Scientist: The starting design is an antibody Fv against a dirigent protein from a flowering plant.

Target: MSHLHFYFHDILSGKNPSAIKIISPGGEGIYGFGKTFIFDDALTIGPNASTEVIGRAQGIYTFASQSELALLMTLTFEFTQGKYNGSSISILGRNPFMRDVREMPIVGGTGLFRFARGYALAHTLWFDIKSGDATVEYNVFVQHY

Starting design: VH: QVQLQESGPGLVKPSETLSLTCTVSGFSINYGFWHWVRQAPGKGLEWLGVINYHGSAYYNTPFTSRLTISVDTSKNQFSLKLSSVTAADTAVYYCARFDDYAFGHWGQGTLVTVSS VL: EIVLTQSPDFQSVTPKEKVTITCRASQSVNQYLHWYQQKPDQSPKLLIKHASTLQSGIPSRFSGSGSGTDFTLTINSLEAEDAATYYCQQSEDYPLTFGQGTKLEIK

Co-folded model of the target and the binder:
């Protein structure tokens, strides 16, 4: 079982956003059900976005609950340096993002993570209510070959 | 059942800081969005701002220089401080929980009077 | 900022009559318009969410309609207990805003 620790930076604001809205269902609202984003987010070694980039998180998230602020997350963590360089972990999970810590399952992986199983713990360090920008700490516990 | 209760001094002198606390019971403050709304005597409802449990806050434009909303997750409370108050800040202050786009849960409100 | 304008500001009404209150938004709020009732010395009470969804425990004489910029709250057979101030509120965008209120009194 390996333990990976890194920081995920979702940026919706500014000139160079890392996430953009791709589905705007009628009646958007602040956190509209069905609102959907595609993202390509930096993964860094430290909580500051200027620290070393160790990979990318790529995928989509959608507001998938009519009664709770919760996302369906479908993404890969692709590692771009270190011993896992060129390998990826795949996540498909429910993210009630206003909770302190959220668990999402590992559904697979590639390279050194082939046949991977395990879980990821997401802990939001900060979330800007106006922009939706966020930094999320990930602790990933992966069992792999 | 979710309940919200405002507490704090009902009288504040001009130029001082108005300070209120909302105690949440029956629900964890680590979930959802927590708001302050006020109502001057005989007037309408005015949204002041919102906070999440991480301490990220967003304030209505007129209040950005004077208003601070904070959260204490260990006590299941969130708080309001409004600095440099005047008679215009006399109002009933409500805390409220924002759930599915609307304010479904309100505190009972507390009157704060700004007077010498 | 999205401004909500209610009409009328004040209305004196005979019991059993139909009452219509309107709310107009300065720009589209889609369906994210909500109605509250506030009786004297009480907190606001959510009546209708998303323009037309009646909340649990609210009498069926209350109904809401509209989308976009023009919304209506209707009380089909006014009762004495409905004397209150009514507010619309939008949650399409920050800052959240309320209409100025409509006060209903019983003749």

How does it sit?

Colleague: The structures and outcomes here are all computed, not measured. Antibody residues carry H: or L: and are numbered sequentially along each chain; target residues have no prefix. H:F33, H:V50, H:N52, H:Y58 and L:Y94 surround the target's I129. CDR-H2 also reaches M98 to D100, while CDR-H3 and the light chain meet the glycine-rich stretch from G27 to F33.

Scientist: What happens with H:D100L and L:N30H?

Colleague: H:D100 in CDR-H3 grazes Q66, and L:N30 in CDR-L1 rests on G27. The mutant scores about level with the start, so neither mutation is kept. The leucine lies against S67, E68 and L69, and the histidine adds a hydrogen bond to the G26 backbone. H:Y101 loses its hold on Y31, however, so gains and losses may cancel.

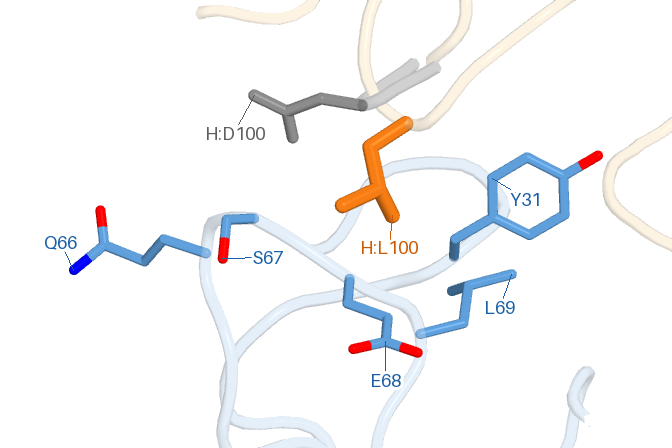
H:D100L near target Q66 to L69, with the old side chain gray, the new one orange and target residues blue. Throughout, dashed lines are the polar contacts of just the one model drawn; the text counts only contacts that most of the models share.

Scientist: And H:Y53K with L:Y94N?

Colleague: H:Y53 in CDR-H2 covers M98 to D100 and hydrogen-bonds to the backbone there. L:Y94 in CDR-L3 touches I30 and I129. This mutant scores below the start and cannot be placed reliably. Removing two aromatic rings probably sacrifices packing, though their shares cannot be separated.

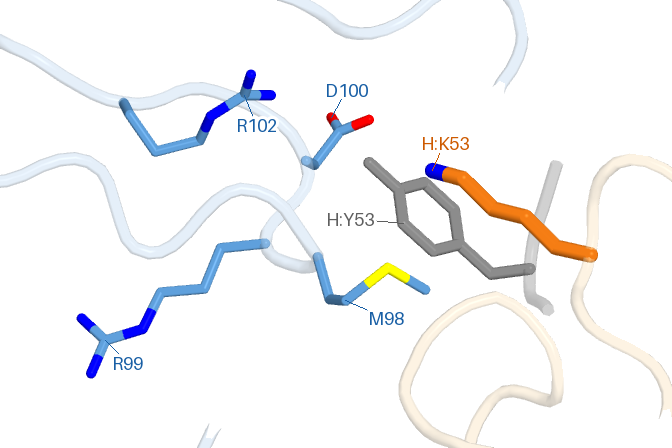
H:Y53K beside target M98, R99 and D100.

Scientist: What about H:N30I and H:Y31K in CDR-H1?

Colleague: H:N30 brushes M98 and R99, and H:Y31 leans on R99. The mutant is predicted to bind more weakly than the start. Its pose is uncertain, so repulsion between the lysine and R99 is only a possibility, and the isoleucine may contribute.

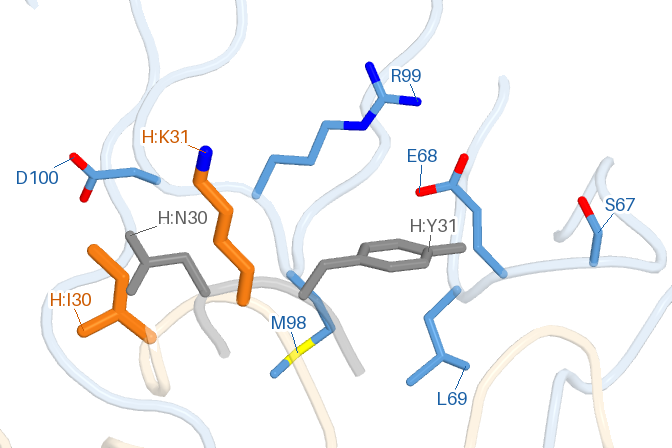
H:N30I and H:Y31K with target S67 to L69 and M98 to D100.

Scientist: How does L:E92N fare?

Colleague: L:E92 in CDR-L3 hydrogen-bonds to the G29 backbone. Replacing it gives a mutant that scores below the start. No dependable structure emerges, but the shorter, neutral asparagine may hold that loop less well in this design.

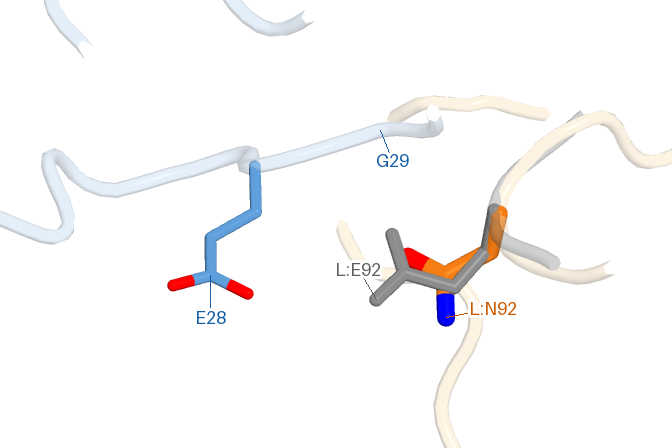
L:E92N, laid onto the earlier design's pose, near target E28 and G29.

Scientist: And H:Y101A together with L:E92N?

Colleague: Along with that G29 bond, this involves H:Y101 in CDR-H3, which rests on Y31 and G32 and bonds to the backbone of Y31 and F33. The mutant scores far below the start, with no trustworthy pose. The drop exceeds that for L:E92N alone, suggesting that the tyrosine supplies packing and bonding that alanine cannot.

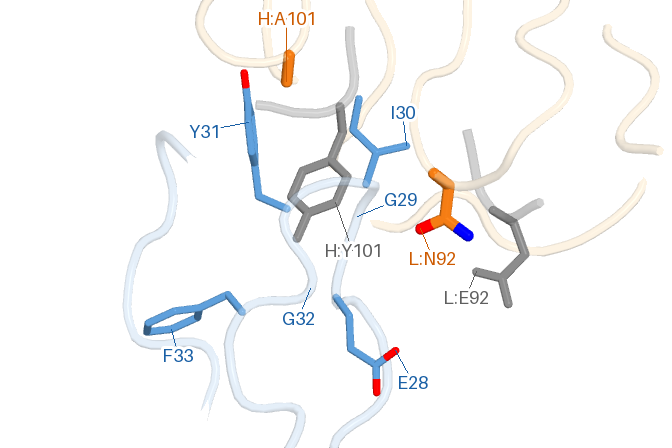
H:Y101A and L:E92N with target E28 to F33.

Scientist: What do H:Y31G and H:F98Q do?

Colleague: H:Y31 lies against R99, while H:F98 in CDR-H3 makes no lasting target contact. The mutant is predicted to bind more tightly and becomes the best design so far. Both new residues only skim M98. Elsewhere, H:Y53 gains a hydrogen bond to D100, and L:Y32 gains contact with G32 and the F33 backbone, though some contacts with G27 and Y31 disappear. Less bulk may let the loops settle differently, but neither mutation can be credited alone.

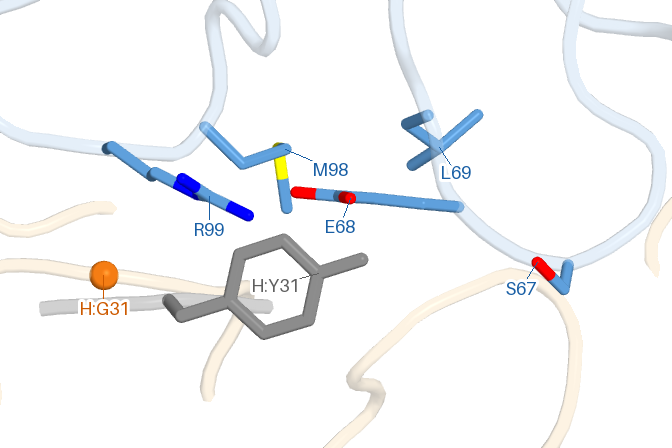
H:Y31G near target M98, R99 and S67 to L69.

Scientist: On that background, what about H:N30I and L:E92S?

Colleague: H:N30 lightly touches M98 to D100. L:E92 now bonds to the backbone from G27 to G29 and forms a salt bridge with K35. The mutant scores below the best design so far. The pose shifts, the isoleucine finds no stable contact, the serine merely brushes G29 and I30, and H:Y53 loses packing and a hydrogen bond with D100. The lost polar contacts may be responsible, although H:N30I could also matter.

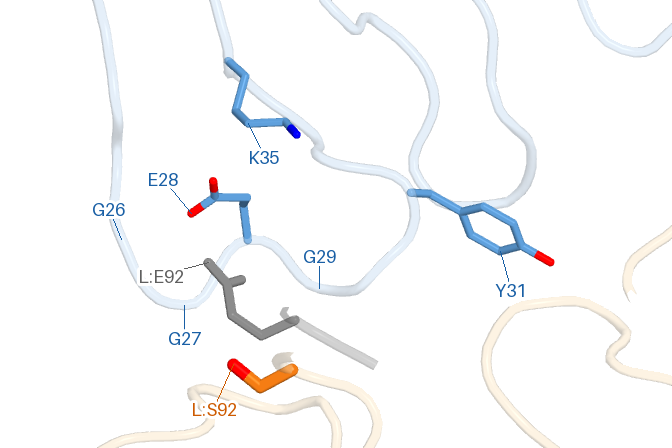
L:E92S with target G26 to G29 and K35.

Scientist: And H:A102Y with L:E92N?

Colleague: H:A102 in CDR-H3 has no regular partner on the target, and L:E92 holds that same loop and K35. This mutant scores above the best design so far, and both mutations carry forward. The asparagine makes a backbone-to-backbone hydrogen bond with I30, and H:D100 gains contact with E68 and a bond to the L69 backbone. The tyrosine has no consistent target contact, so it may act by shaping CDR-H3. Since L:E92N alone scores below the start, its effect probably depends on context or is outweighed here.

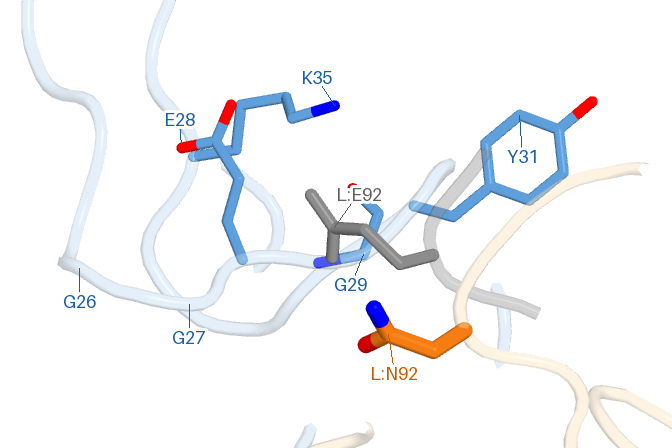
L:E92N with target G26 to G29, Y31 and K35.

Scientist: What does L:Y94W do?

Colleague: The tyrosine sits against I30 and I129. With tryptophan, the mutant is predicted to bind more tightly, making it the best design so far. The new ring keeps only I129, and H:Y101 loses its packing on Y31, so the contacts do not explain the gain. Perhaps the broader ring covers the hydrophobic I129 better.

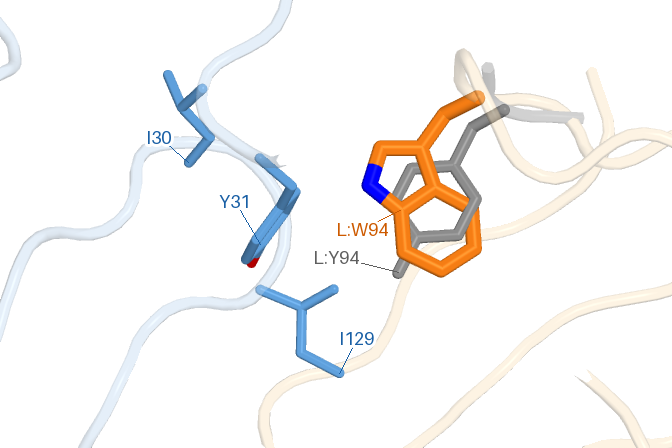
L:Y94W beside target I30, Y31 and I129.

Scientist: How about H:G32V and H:D100Q?

Colleague: H:G32 in CDR-H1 pairs its backbone with that of M98. H:D100 touches S67 and E68 and bonds to the L69 backbone, despite sharing E68's negative charge. The mutant scores far below the best design so far. Valine hardly reaches M98, glutamine keeps the packing but loses the L69 bond, and H:Y101 loses its bond to target G32. These lost backbone bonds seem to outweigh any relief of charge repulsion.

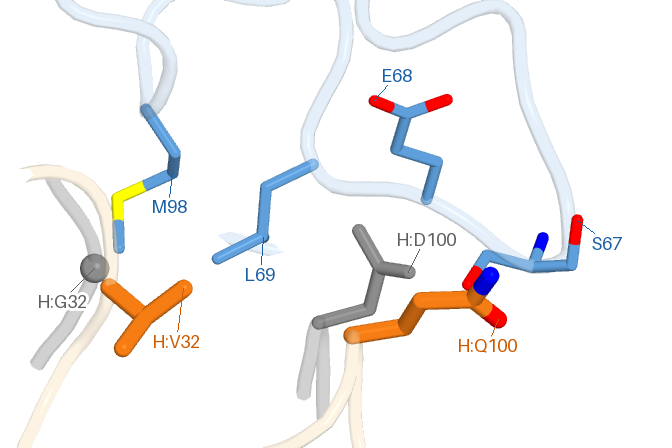
H:D100Q and H:G32V with target S67, E68, L69 and M98.

Scientist: And H:Q98Y?

Colleague: The glutamine just grazes L69. The mutant is predicted to bind far more weakly than the best design so far. Tyrosine presses on L69, but H:D100 loses its S67 contact and L69 bond, and H:Y101 loses its G32 bond. A ring here probably displaces its CDR-H3 neighbours, which also fits the gain in the mutant that replaces H:F98.

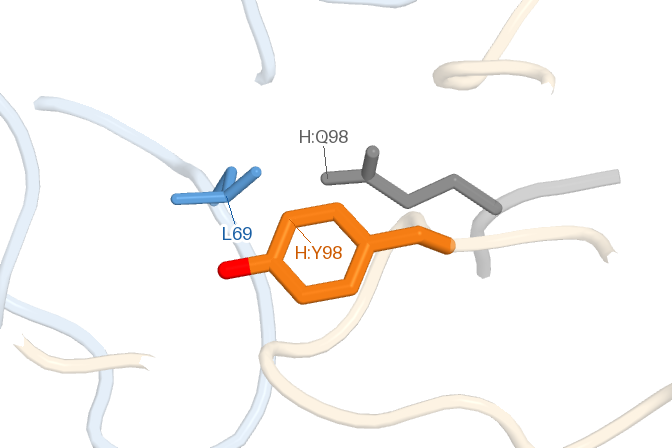
H:Q98Y next to target L69.

Scientist: What comes of H:V50Y with H:Y101I?

Colleague: H:V50 in CDR-H2 touches I129. H:Y101 now lies against G32, S67 and L69 and bonds to the G32 backbone. The pair scores far below the best design so far, and its placement is unresolved. Tyrosine may crowd I129, while isoleucine lacks the ring and hydroxyl of H:Y101. Either could account for the drop.

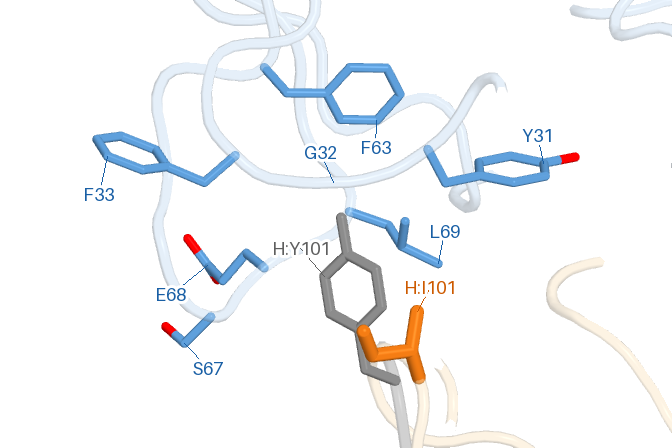
H:Y101I, laid onto the earlier design's pose, near target G32, F33, S67 and L69.

Scientist: What about H:S56M and L:H50Q?

Colleague: H:S56 in CDR-H2 hydrogen-bonds to D128 and the I129 backbone, and L:H50 in CDR-L2 rests on S67. Compared with the best design so far, the mutant is predicted to bind far more weakly. Methionine trades those bonds for packing against F127, glutamine loses S67, and H:Y101 no longer packs against G32. A small hydroxyl probably suits this strand end better, but the light-chain mutation may share the blame.

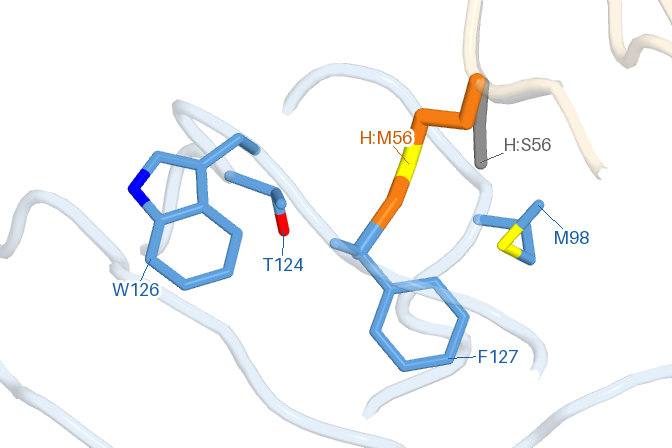
H:S56M, with the old binder laid onto the new pose, near target T124, W126 and F127.

Scientist: And H:I51R with L:Y32Q?

Colleague: H:I51 in CDR-H2 has only glancing contact with I129, while L:Y32 in CDR-L1 covers G32 and bonds to the F33 backbone. This mutant scores far below the best design so far, without a reliable pose. Arginine may disturb the packing that supports CDR-H2, and glutamine offers no flat ring to lay over the target's glycine.

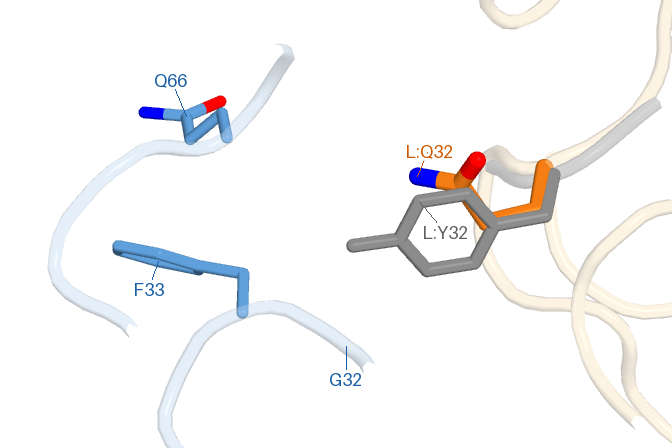
L:Y32Q, laid onto the earlier design's pose, near target G32, F33 and Q66.

Scientist: Which design is best overall?

Colleague: The one carrying H:Y31G, H:F98Q, H:A102Y, L:E92N and L:Y94W. It scores far above the start, and its interface is predicted with confidence.

Final design: VH: QVQLQESGPGLVKPSETLSLTCTVSGFSINGGFWHWVRQAPGKGLEWLGVINYHGSAYYNTPFTSRLTISVDTSKNQFSLKLSSVTAADTAVYYCARQDDYYFGHWGQGTLVTVSS VL: EIVLTQSPDFQSVTPKEKVTITCRASQSVNQYLHWYQQKPDQSPKLLIKHASTLQSGIPSRFSGSGSGTDFTLTINSLEAEDAATYYCQQSNDWPLTFGQGTKLEIK

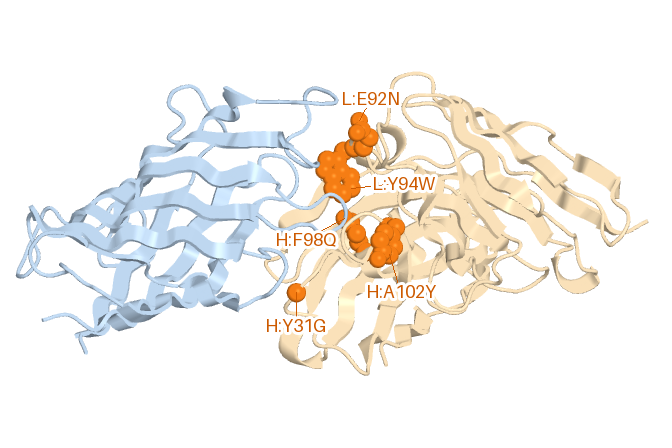
The final complex, with the target pale blue, the binder pale orange and side chains that differ from the start as orange spheres.

Scientist: So what does this target want from a binder?

Colleague: The predictions favor a hydrophobic surround for I129, built from H:F33, H:V50 and L:W94, where tryptophan is preferred to tyrosine. They favor tyrosines that both pack and hydrogen-bond: H:Y53 at D100, and H:Y101 and L:Y32 around G32 and F33. They also favor small residues that bond to the target's backbone: H:G32 at M98, H:S56 at I129 and H:D100 at L69. Much of this rests on paired mutations or on contacts alone, so individual preferences are tentative.

They argue against an aromatic ring in place of H:Q98 and, less directly, against extra bulk at H:G32, H:V50 or H:S56, removing those three tyrosines, or trading backbone hydrogen bonds for more packing.